# Antibody substitutions against dephospho-CoA kinase

Target, dephospho-CoA kinase from Pseudomonadota: MIYNIYLNKNVKVFNLSIYILTGQIGAGKSEAQKIFQNFNYSCFCADNIVRDLYKKNNIIKNIQKIIPESVKDGEIDISLLRKIIFTDYTVLNKVEDYIQPHVFKEFQKIEQLYNDKIIFTVPIIKNFEIFKKYKVIYIFSREEIRRKRVESRNYYNKKMIDNIFEYQKTIDIYEKNCDFKIDNNSTLENLTREILTIINKI

Starting Fv, heavy chain (HC) and light chain (LC), each numbered sequentially: VH: EVKLVESGGGLVKLGGSLKLSCAASGFTISDYRMSWVRQTPEKRLELVAAIGLGNIVTYYPDTVKGLFTISRDNAKNTLYLQMSRLKSEDTALYYCTRAEYQQFAGNYIAYWGQGTSVTVSS VL: DIVLTQSTSSLSASLGDRVTITCRASQDVGRRLSWYQQRPDGTVKLLIYYASKLQSGVPSRFSGSGSGTDYSLTITNLEQEDIATYFCQQSYEPEPWTFGGGTKLEIK

In silico complex, binder last:
């Protein structure tokens, strides 16, 4: 599917089938992503891209400047890095400000190399503006449900969960400003139906 | 090891009913798109039913819509095809299939069962 | 529905030969084209997906190529076990997946 948004002599035809999938922690972004895959969408997750970026020497050096204790023997300790950023959102902001432009560059490479129906999954971040060229699908779950999901993973203590929930609540402007909203408060069957409704519109 | 074993085929009278089963092992059936594909006596392959995540039925061709029903029992790890009001053109070898997903490749049939034969006689 | 045409319904070749089986789609299928081997006993196995990706466990003498509407399966160093019917299949749309008419390969 090809759509031309801007005409000029070197027009690269824009694929309007590219969307951002976002939502607060525990909302079900990974489950939604699997459903889009079932309908032949190519799905790319910022978290996976970030993990790959963390293996690169220049990235490691710059993360070390922000959080020296997160780097051991020339490698990022991802588990420790997550613990630190979930307990201190000032540090989280610095890491996101550094890493998210690199994530965007990776999304641009994917977009330039492939003409396909694409979902880019991105967490709620402070500087979401970098992704403003894309239309946004927002996945919503009530806070109590999201907390239960995150708590069941046993990766984080209550303080860390409270911090990231409050942070995301403070910075999330996309629940009310998305192009499409998915309600994920019940069954996988209901989530699938919600997504099918969106797929039929786009 | 992924394994799909169909059963329940046989000879059935025109207008009759038959229920096919596909026992799956080596994977959890509810995690994958599953399908029934039949091969006619003329050796043509055609998709006759598909079921995806959330137990959402995703496809029936018009020729079997309202007559065939795909379902699965996750506790038994088994896929079913209920066939009703069978016609002579439903005579075929019926395969149970499992899809795989890969980036850019999308979904494609990766695994086939051995097939179970259905013959509709007058 | 997307129609796949395998223009050759039957092929004979000698052991050790190289053969090419073609498949033409009625529209661009974005390389979402697979090749299947159906042995005489009816067993079916995936050989190639995404036009050119070799499925795990398939001998490297099988290869696939193509883009747009035109695709091919190449078998080199033909062996007796390669006696089979070969089908192309497109999965460009989520539904329906459609198949070519098949190409029956016989060894002289």
């Amino acid at each position: 599917m090809i759509y031309n948004i801007y005409l000029n002599k070197n027009v690269k035809v824009f694929n309007l089938s590219i969307y951002i999938l976002t939502g607060q922690i525990g909302a079900g972004k990974s489950e939604a992503q699997k459903i889009f895959q079932n309908f032949n969408y190519s799905c790319f997750c910022a978290d996976n891209i970030v993990r790959d970026l963390y293996k690169k020497n220049n990235i490691i050096k710059n993360i070390q400047k922000i959080i020296p204790e997160s780097v051991k023997d020339g490698e990022i300790d991802i588990s420790l890095l997550r613990k630190i950023i979930f307990t201190d959102y000032t540090v989280l902001n610095k890491v996101e400000d550094y890493i998210q432009p690199h994530v965007f560059k990776e999304f641009q490479k994917i977009e330039q190399l492939y003409n396909d129906k694409i979902i880019f999954t991105v967490p709620i971040i402070k500087n979401f503006e970098i992704f403003k060229k894309y239309k946004v699908i927002y996945i919503f779950s009530r806070e109590e449900i999201r907390r239960k999901r995150v708590e069941s993973r046993n990766y984080y203590n209550k303080k860390m969960i409270d911090n990231i929930f409050e942070y995301q609540k403070t910075i999330d402007i996309y629940e009310k400003n998305c192009d499409f909203k998915i309600d994920n408060n019940s069954t996988l069957e209901n989530l699938t139906r919600e997504i099918l409704t969106i797929i039929n519109k786009i | 090891e992924v394994k799909l074993v169909e059963s329940g085929g046989g000879l059935v009278k025109l207008g009759g009913s038959l229920k096919l089963s596909c026992a799956a092992s080596g994977f959890t059936i509810s995690d994958y798109r599953m399908s029934w594909v039949r091969q006619t006596p003329e050796k043509r392959l055609e998709l006759v039913a598909a079921i995806g995540l959330g137990n959402i039925v995703t496809y029936y061709p018009d020729t079997v819509k309202g007559l065939f029903t795909i379902s699965r029992d996750n506790a038994k790890n088994t896929l079913y095809l209920q066939m009703s009001r069978l016609k002579s053109e439903d005579t075929a070898l019926y395969y149970c299939t499992r899809a795989e997903y890969q980036q850019f490749a999308g979904n494609y049939i990766a695994y086939w069962g051995q097939g179970t034969s259905v013959t509709v006689s007058s | 529905d997307i129609v796949l045409t395998q223009s050759t319904s039957s092929l004979s070749a000698s052991l050790g030969d190289r053969v090419t089986i073609t498949c033409r789609a009625s529209q661009d299928v974005g390389r979402r084209l697979s090749w299947y081997q159906q042995r005489p006993d009816g067993t079916v196995k995936l050989l190639i997906y995404y036009a050119s990706k070799l499925q795990s466990g398939v001998p490297s003498r099988f290869s696939g190529s193509g883009s747009g509407t035109d695709y091919s399966l190449t078998i080199t160093n033909l062996e007796q076990e390669d006696i089979a019917t070969y089908f192309c299949q497109q999965s460009y749309e989520p539904e329906p997946w459609t198949f070519g008419g098949g190409t029956k390969l016989e060894i002289k």

All structures and changes in binding described here were predicted by computer, not measured.

## 1. HC Gly106→Gln

Gly106, in CDR-H3, only grazed target Asn40. The variant came out far behind the starting baseline in the prediction. No reliable pose emerged, so the contacts could not explain why glutamine fared badly.

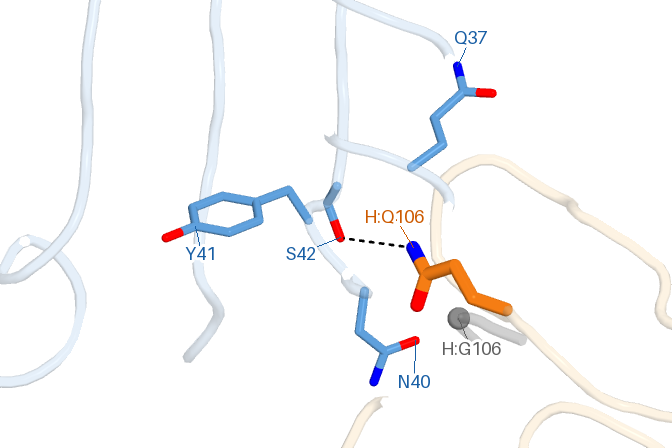
HC Gly106→Gln near target Gln37, Asn40, Tyr41 and Ser42, with the old side chain gray, the new one orange and target residues blue. In every panel, a dashed line is a polar contact in that particular model; the description keeps to bonds found in a majority of the models.

## 2. HC Tyr101→Ser

This CDR-H3 tyrosine rested on target Gln37 and hydrogen-bonded to the backbone of target Tyr41. Serine left the design far behind in the prediction, with no dependable pose. It was probably too short to replace either the ring's packing or the hydroxyl's reach.

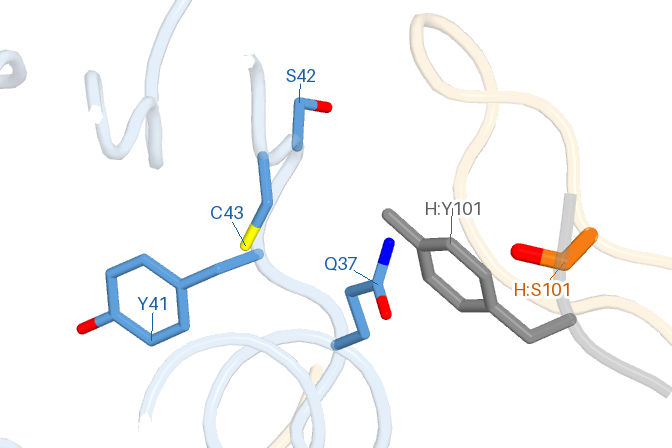
HC Tyr101→Ser near target Gln37, Tyr41, Ser42 and Cys43.

## 3. HC Leu53→Ile + HC Gly106→Arg + LC Pro94→Asn

Leu53, in CDR-H2, lay against target helix residues Lys34, Ile35 and Asn38. Gly106 brushed target Asn40, and Pro94, in CDR-L3, packed against target Phe39 and Asn40. The trio came out ahead in the prediction and became the baseline.

In a shifted pose, Ile53 kept the helix contacts and added a bond from its backbone to target Asn38, while Asn94 made no lasting contact. Arg106 lay along target Asn40 and Tyr41 and hydrogen-bonded to Ser42 and the backbones of Asn40, Asp116 and Lys117. Arginine's reach and multiple donors plausibly suited this polar patch despite the nearby positive charge of Lys117, but no substitution could be credited alone.

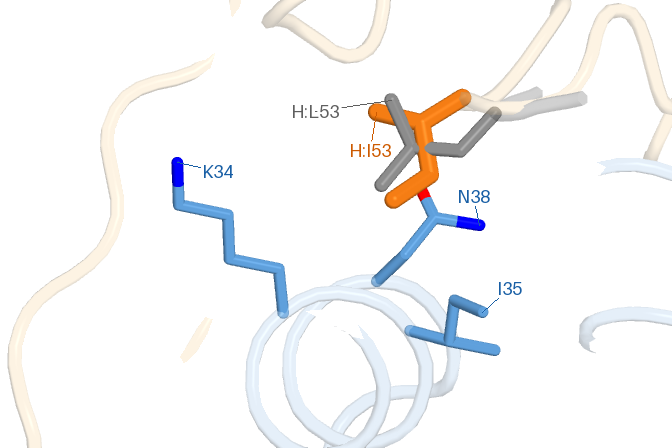
HC Leu53→Ile near target Lys34, Ile35 and Asn38.

## 4. HC Gly54→Tyr + HC Phe104→Tyr

Gly54, in CDR-H2, skimmed target Leu188, Glu189 and Thr192. Phe104, in CDR-H3, packed against target Phe44 and Tyr114, its backbone bonding to the latter. In the prediction, this pair fell far behind the baseline.

Tyr54 reached target Glu31, Lys34, Ile35 and Leu188, and Tyr104 added target Ile110 but lost the backbone bond. The pose moved, costing HC Ile53 its packing on target Ile35 and Asn38, and HC Arg106 its bond to the target Asp116 backbone. The added bulk may have displaced better contacts than it created.

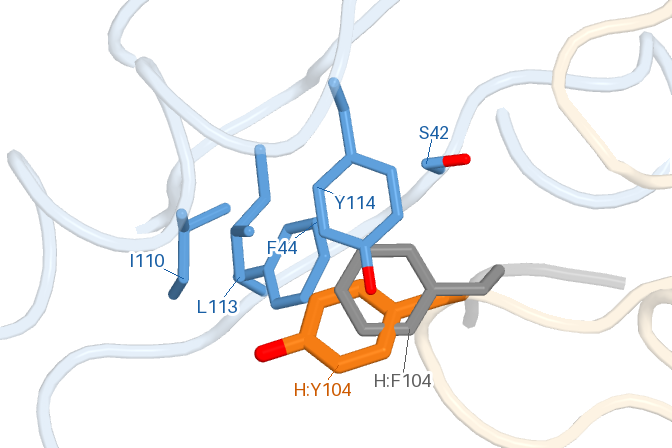
HC Phe104→Tyr near target Phe44, Ile110 and Tyr114.

## 5. LC Glu93→His

Glu93, in CDR-L3, bonded through its backbone to target Asn40, but its negative charge sat near target Asp116. Histidine came out ahead in the prediction and was carried forward.

His93 kept the backbone bond and packed against target Lys117. Relief of charge repulsion was the likely benefit, apparently outweighing HC Ile53's loss of packing on target Ile35 and Asn38.

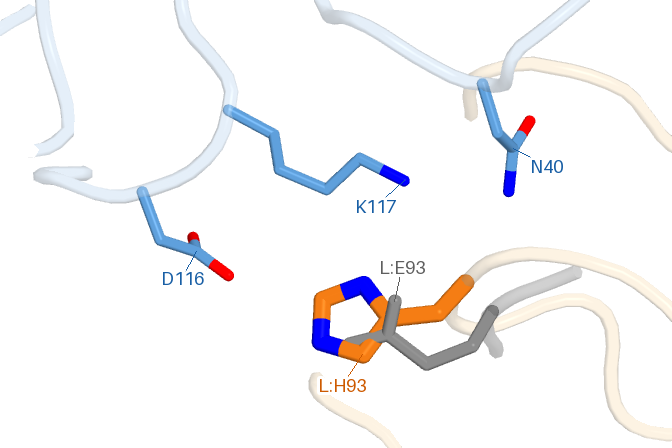
LC Glu93→His near target Asn40, Asp116 and Lys117.

## 6. HC Ile53→Glu + HC Ile56→Val + HC Tyr101→His

Ile53 touched target Lys34 and Asn38, while Ile56, also in CDR-H2, packed against target Ile35, Phe39 and Thr192. Tyr101 lay on target Gln37 and bonded to the Tyr41 and Cys43 backbones. The prediction put the combination far behind, without a trustworthy pose. Adding charge beside a hydrophobic patch and shortening two contacting side chains could each have contributed.

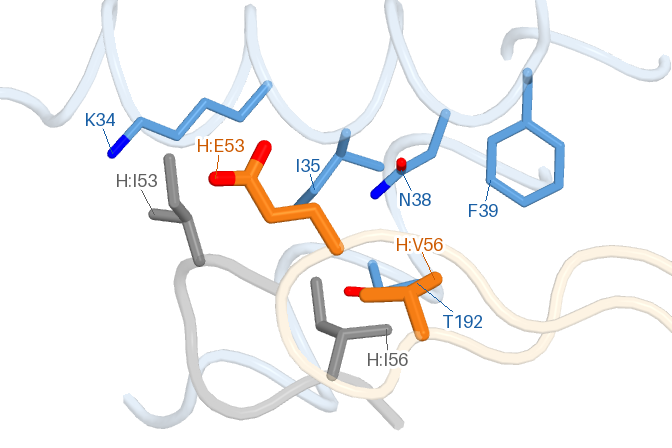
HC Ile56→Val and HC Ile53→Glu near target Lys34, Ile35, Asn38, Phe39 and Thr192.

## 7. HC Asn107→Tyr + LC Tyr92→Gln

Asn107, in CDR-H3, hydrogen-bonded to the target Gln37 backbone and, through both side chain and backbone, to target Asn40. Tyr92, in CDR-L3, offered Asn40 a backbone bond. This variant came out behind in the prediction.

Gln92 preserved its bond, whereas Tyr107 merely packed against target Gln37. Losing the asparagine's hydrogen bonds was the likelier cause, though it was not tested separately.

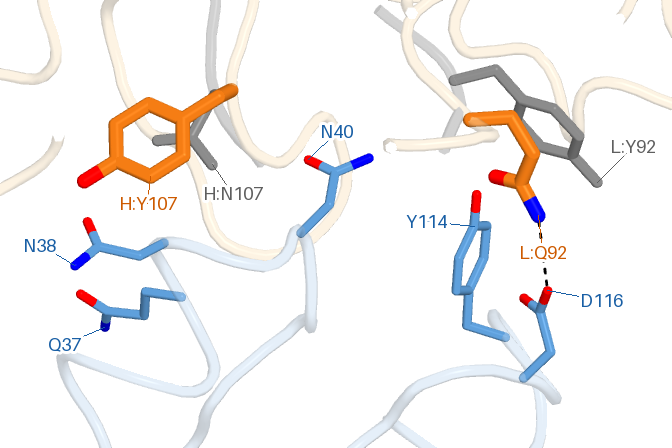
HC Asn107→Tyr and LC Tyr92→Gln near target Gln37, Asn38, Asn40 and Asp116.

## 8. HC Ile56→Phe + LC Arg32→Asn

Ile56 sat against target Ile35, Phe39 and Thr192, while Arg32, in CDR-L1, had only glancing contact with target Ser42 and Tyr114. Together the substitutions landed far behind in the prediction, and no pose was convincing. A rigid ring may have fitted poorly in isoleucine's place, but the arginine's removal could also have mattered.

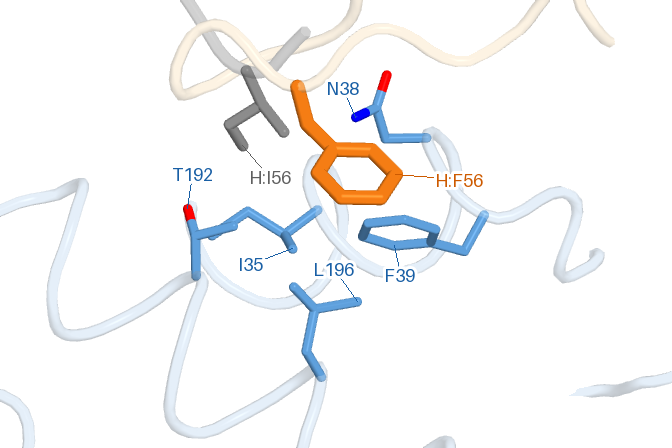
HC Ile56→Phe near target Ile35, Phe39, Thr192 and Leu196.

## 9. LC Tyr92→Asp

Tyr92 contacted target Asn40 through its backbone. The variant came out about level in the prediction, so the baseline stayed. Asp92 made the same bond, suggesting that the main chain mattered more here than the side chain.

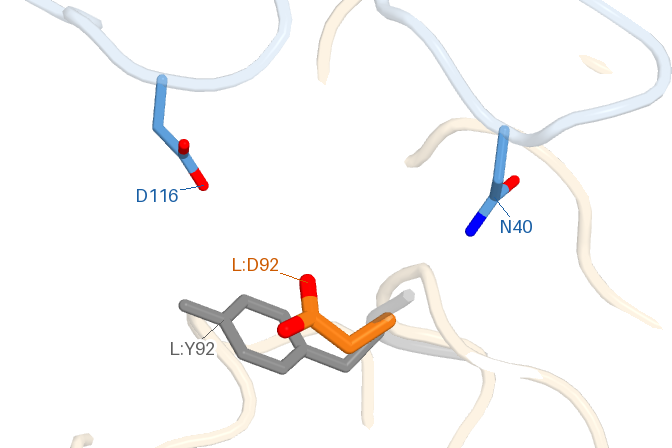
LC Tyr92→Asp near target Asn40 and Asp116.

## 10. HC Ile56→Asp + LC Trp97→Tyr

Ile56 covered target Ile35, Phe39 and Thr192, and Trp97, in CDR-L3, just reached target Asn40. The pair finished far behind in the prediction and yielded no credible pose. A carboxylate on a largely nonpolar surface was probably costly, although losing the tryptophan might also have disturbed the antibody's loops.

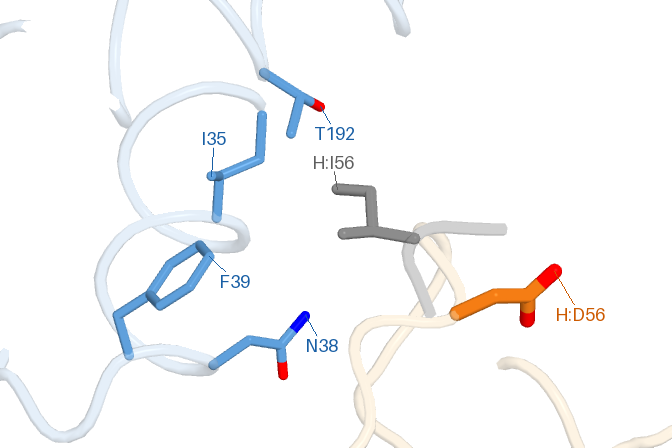
HC Ile56→Asp near target Ile35, Asn38, Phe39 and Thr192.

## 11. HC Gly52→Leu + HC Tyr101→Ile + LC Ser91→Lys

Gly52, in CDR-H2, grazed target Asn38. Tyr101 engaged target Gln37, Tyr41 and Cys43, and the backbone of Ser91, in CDR-L3, bonded to target Asn40. This set came out far behind in the prediction, its pose unresolved. Isoleucine could not supply the tyrosine's side-chain hydrogen bonds, a plausible cause given variant 2, but the other substitutions remained suspects.

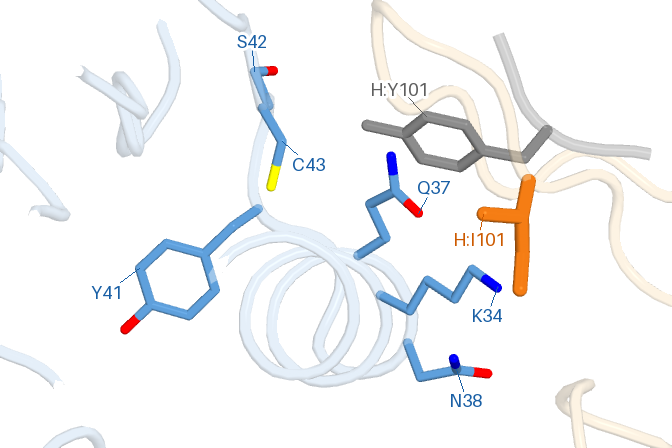
HC Tyr101→Ile near target Gln37, Tyr41, Ser42 and Cys43.

## 12. HC Arg33→His + HC Arg106→Trp

Arg33, in CDR-H1, bonded to the target Asn38 backbone. Arg106 stretched along target Asn40, Tyr41 and Ser42, hydrogen-bonding to Ser42 and Asp116 and forming a salt bridge with the latter. Replacing both arginines put the design far behind in the prediction, with no reliable placement. Tryptophan could not form that salt bridge and histidine had less reach, so either loss may have hurt.

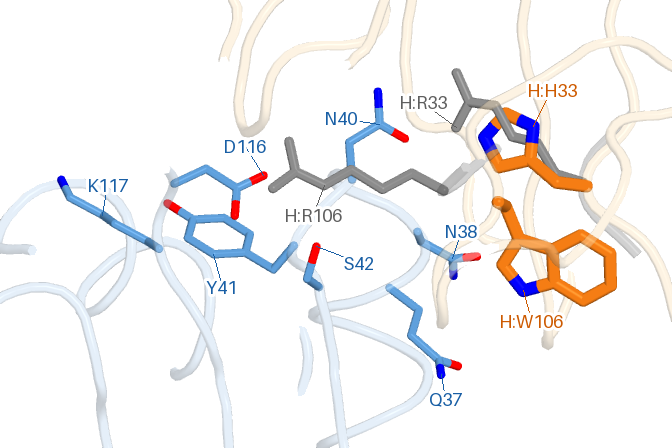
HC Arg106→Trp and HC Arg33→His near target Asn38, Asn40, Ser42 and Asp116.

## 13. HC Gly52→Ile + HC Gln103→Ser

Gly52 scarcely met target Asn38. Gln103, in CDR-H3, packed against target Phe44 and bonded through its backbone to target Ser42. The prediction placed this pair ahead, making it the baseline.

As the pose shifted, Ile52 packed against target Asn38 and Phe39, and HC Ile53 gained contact with both and with target Ile35. Ser103 kept the glutamine's contacts and added a hydrogen bond to the target Cys43 backbone. Fuller hydrophobic packing and a small hydroxyl beside the strand may both have helped.

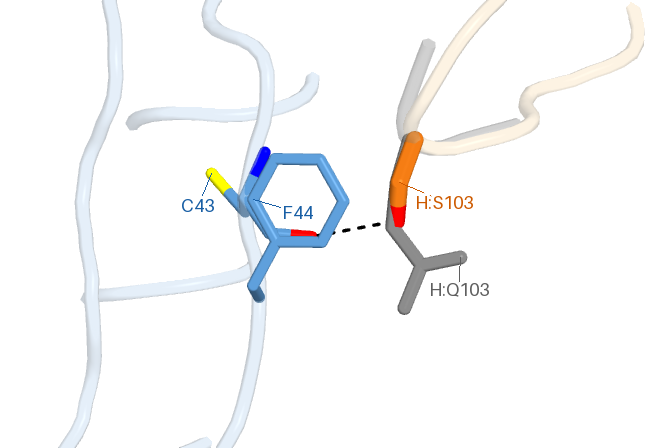
HC Gln103→Ser near target Cys43 and Phe44, with the old binder overlaid on the new pose.

## 14. HC Ile56→Val + HC Ser103→Asp

Ile56 now rested on target Leu188, Glu189 and Thr192, while Ser103 engaged target Ser42, Cys43 and Phe44. The variant dropped far behind in the prediction.

The pose changed, Val56 held only target Glu189, and Asp103 lost the bond to the target Cys43 backbone. Valine's shorter reach and aspartate's lack of a side-chain donor were both plausible causes.

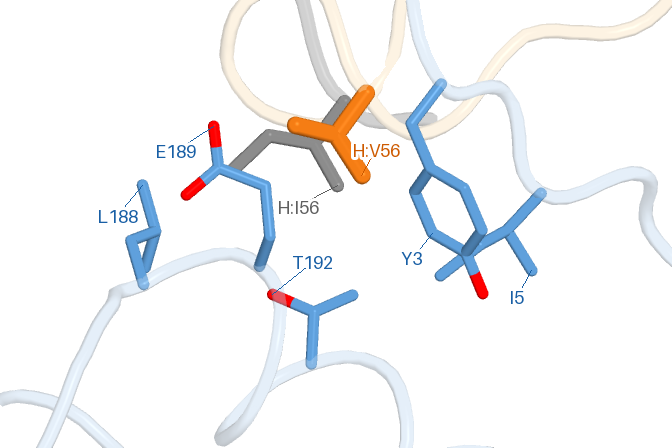
HC Ile56→Val near target Leu188, Glu189 and Thr192.

## 15. HC Ile56→Asp

Here the isoleucine against target Leu188, Glu189 and Thr192 was replaced on its own. Aspartate came out far behind in the prediction.

Asp56 had no stable target contact, and in the altered pose HC Arg33 lost its packing on target Asn38, as did HC Phe104 on target Phe44. A salt bridge from LC Arg32 to target Asp116 did not compensate. The site likely needed hydrophobic bulk, and target Glu189 may have repelled the new charge.

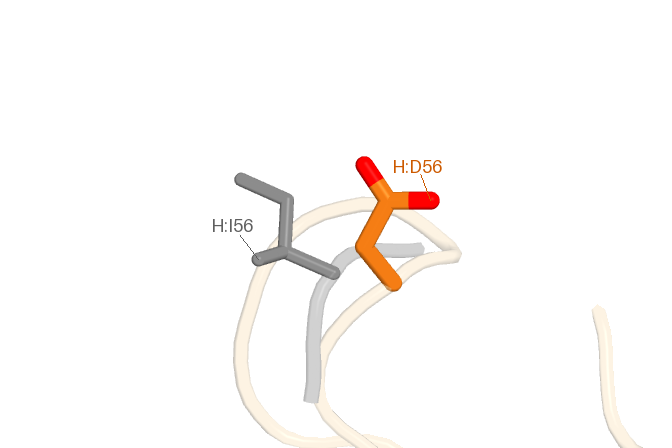
HC Ile56→Asp with the old binder overlaid on the new pose and no target residue close enough to draw.

## 16. HC Thr58→Tyr

Thr58, in CDR-H2, had no consistent contact with the target. With tyrosine, the design came out far behind in the prediction.

Tyr58 reached target Phe39, but the pose shifted: HC Ile53 lost target Phe39, HC Ile56 lost target Leu188 and HC Arg33 lost target Asn38. Despite some gains elsewhere, the ring appeared to disrupt packing that was already working.

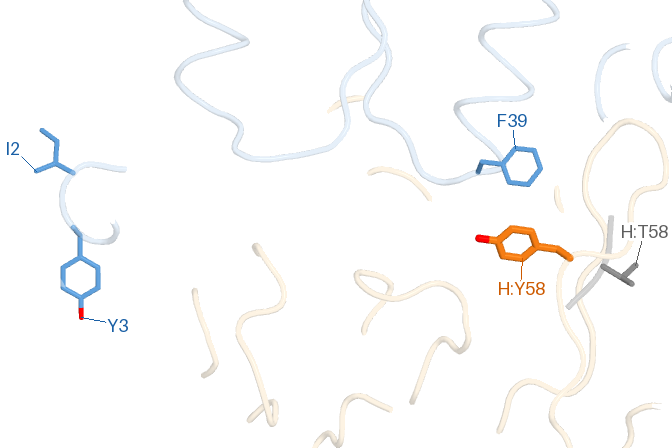
HC Thr58→Tyr near target Ile2, Tyr3 and Phe39.

## The overall best design and what the target wants

Variant 13 was the best, far ahead of the start in the prediction and with a confidently modelled interface. It carried HC Gly52→Ile + HC Leu53→Ile + HC Gln103→Ser + HC Gly106→Arg + LC Glu93→His + LC Pro94→Asn.

Its sequence: VH: EVKLVESGGGLVKLGGSLKLSCAASGFTISDYRMSWVRQTPEKRLELVAAIIIGNIVTYYPDTVKGLFTISRDNAKNTLYLQMSRLKSEDTALYYCTRAEYQSFARNYIAYWGQGTSVTVSS VL: DIVLTQSTSSLSASLGDRVTITCRASQDVGRRLSWYQQRPDGTVKLLIYYASKLQSGVPSRFSGSGSGTDYSLTITNLEQEDIATYFCQQSYHNEPWTFGGGTKLEIK

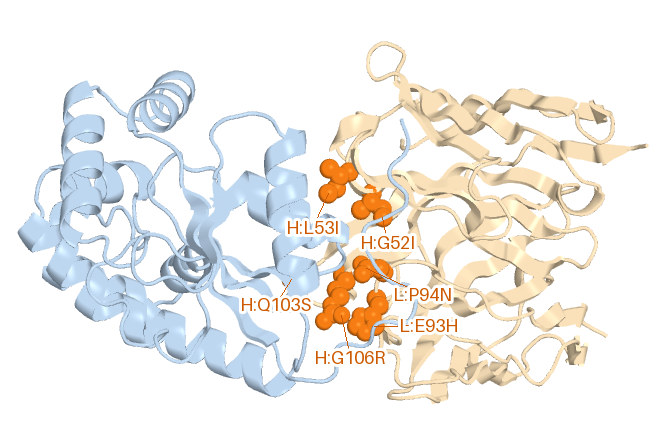
The whole final complex, with the target pale blue, the binder pale orange and side chains that differ from the start as orange spheres.

The predictions favored aliphatic side chains over the target's helical patch of Ile35, Asn38, Phe39, Leu188 and Thr192, supplied by isoleucines at HC 52, 53 and 56. Every variant replacing Ile56 fell far behind, though only aspartate was tested alone.

Along target residues 37 to 44, they favored hydrogen bonding from HC Tyr101, Ser103 and Asn107, with HC Phe104 packed against target Phe44 and Tyr114. Target Asn40 was a hub, bonded by HC Asn107 and the backbones of LC 91 to 93, with LC 92 tolerating aspartate. Near target Asp116, the preferred designs had arginine at HC 106 and histidine instead of glutamate at LC 93.

The predictions argued against negative charge at HC 56 or LC 93, glutamine at HC 106, loss of the HC 101 tyrosine, and extra aromatic bulk in CDR-H2, where new contacts came at the expense of established ones.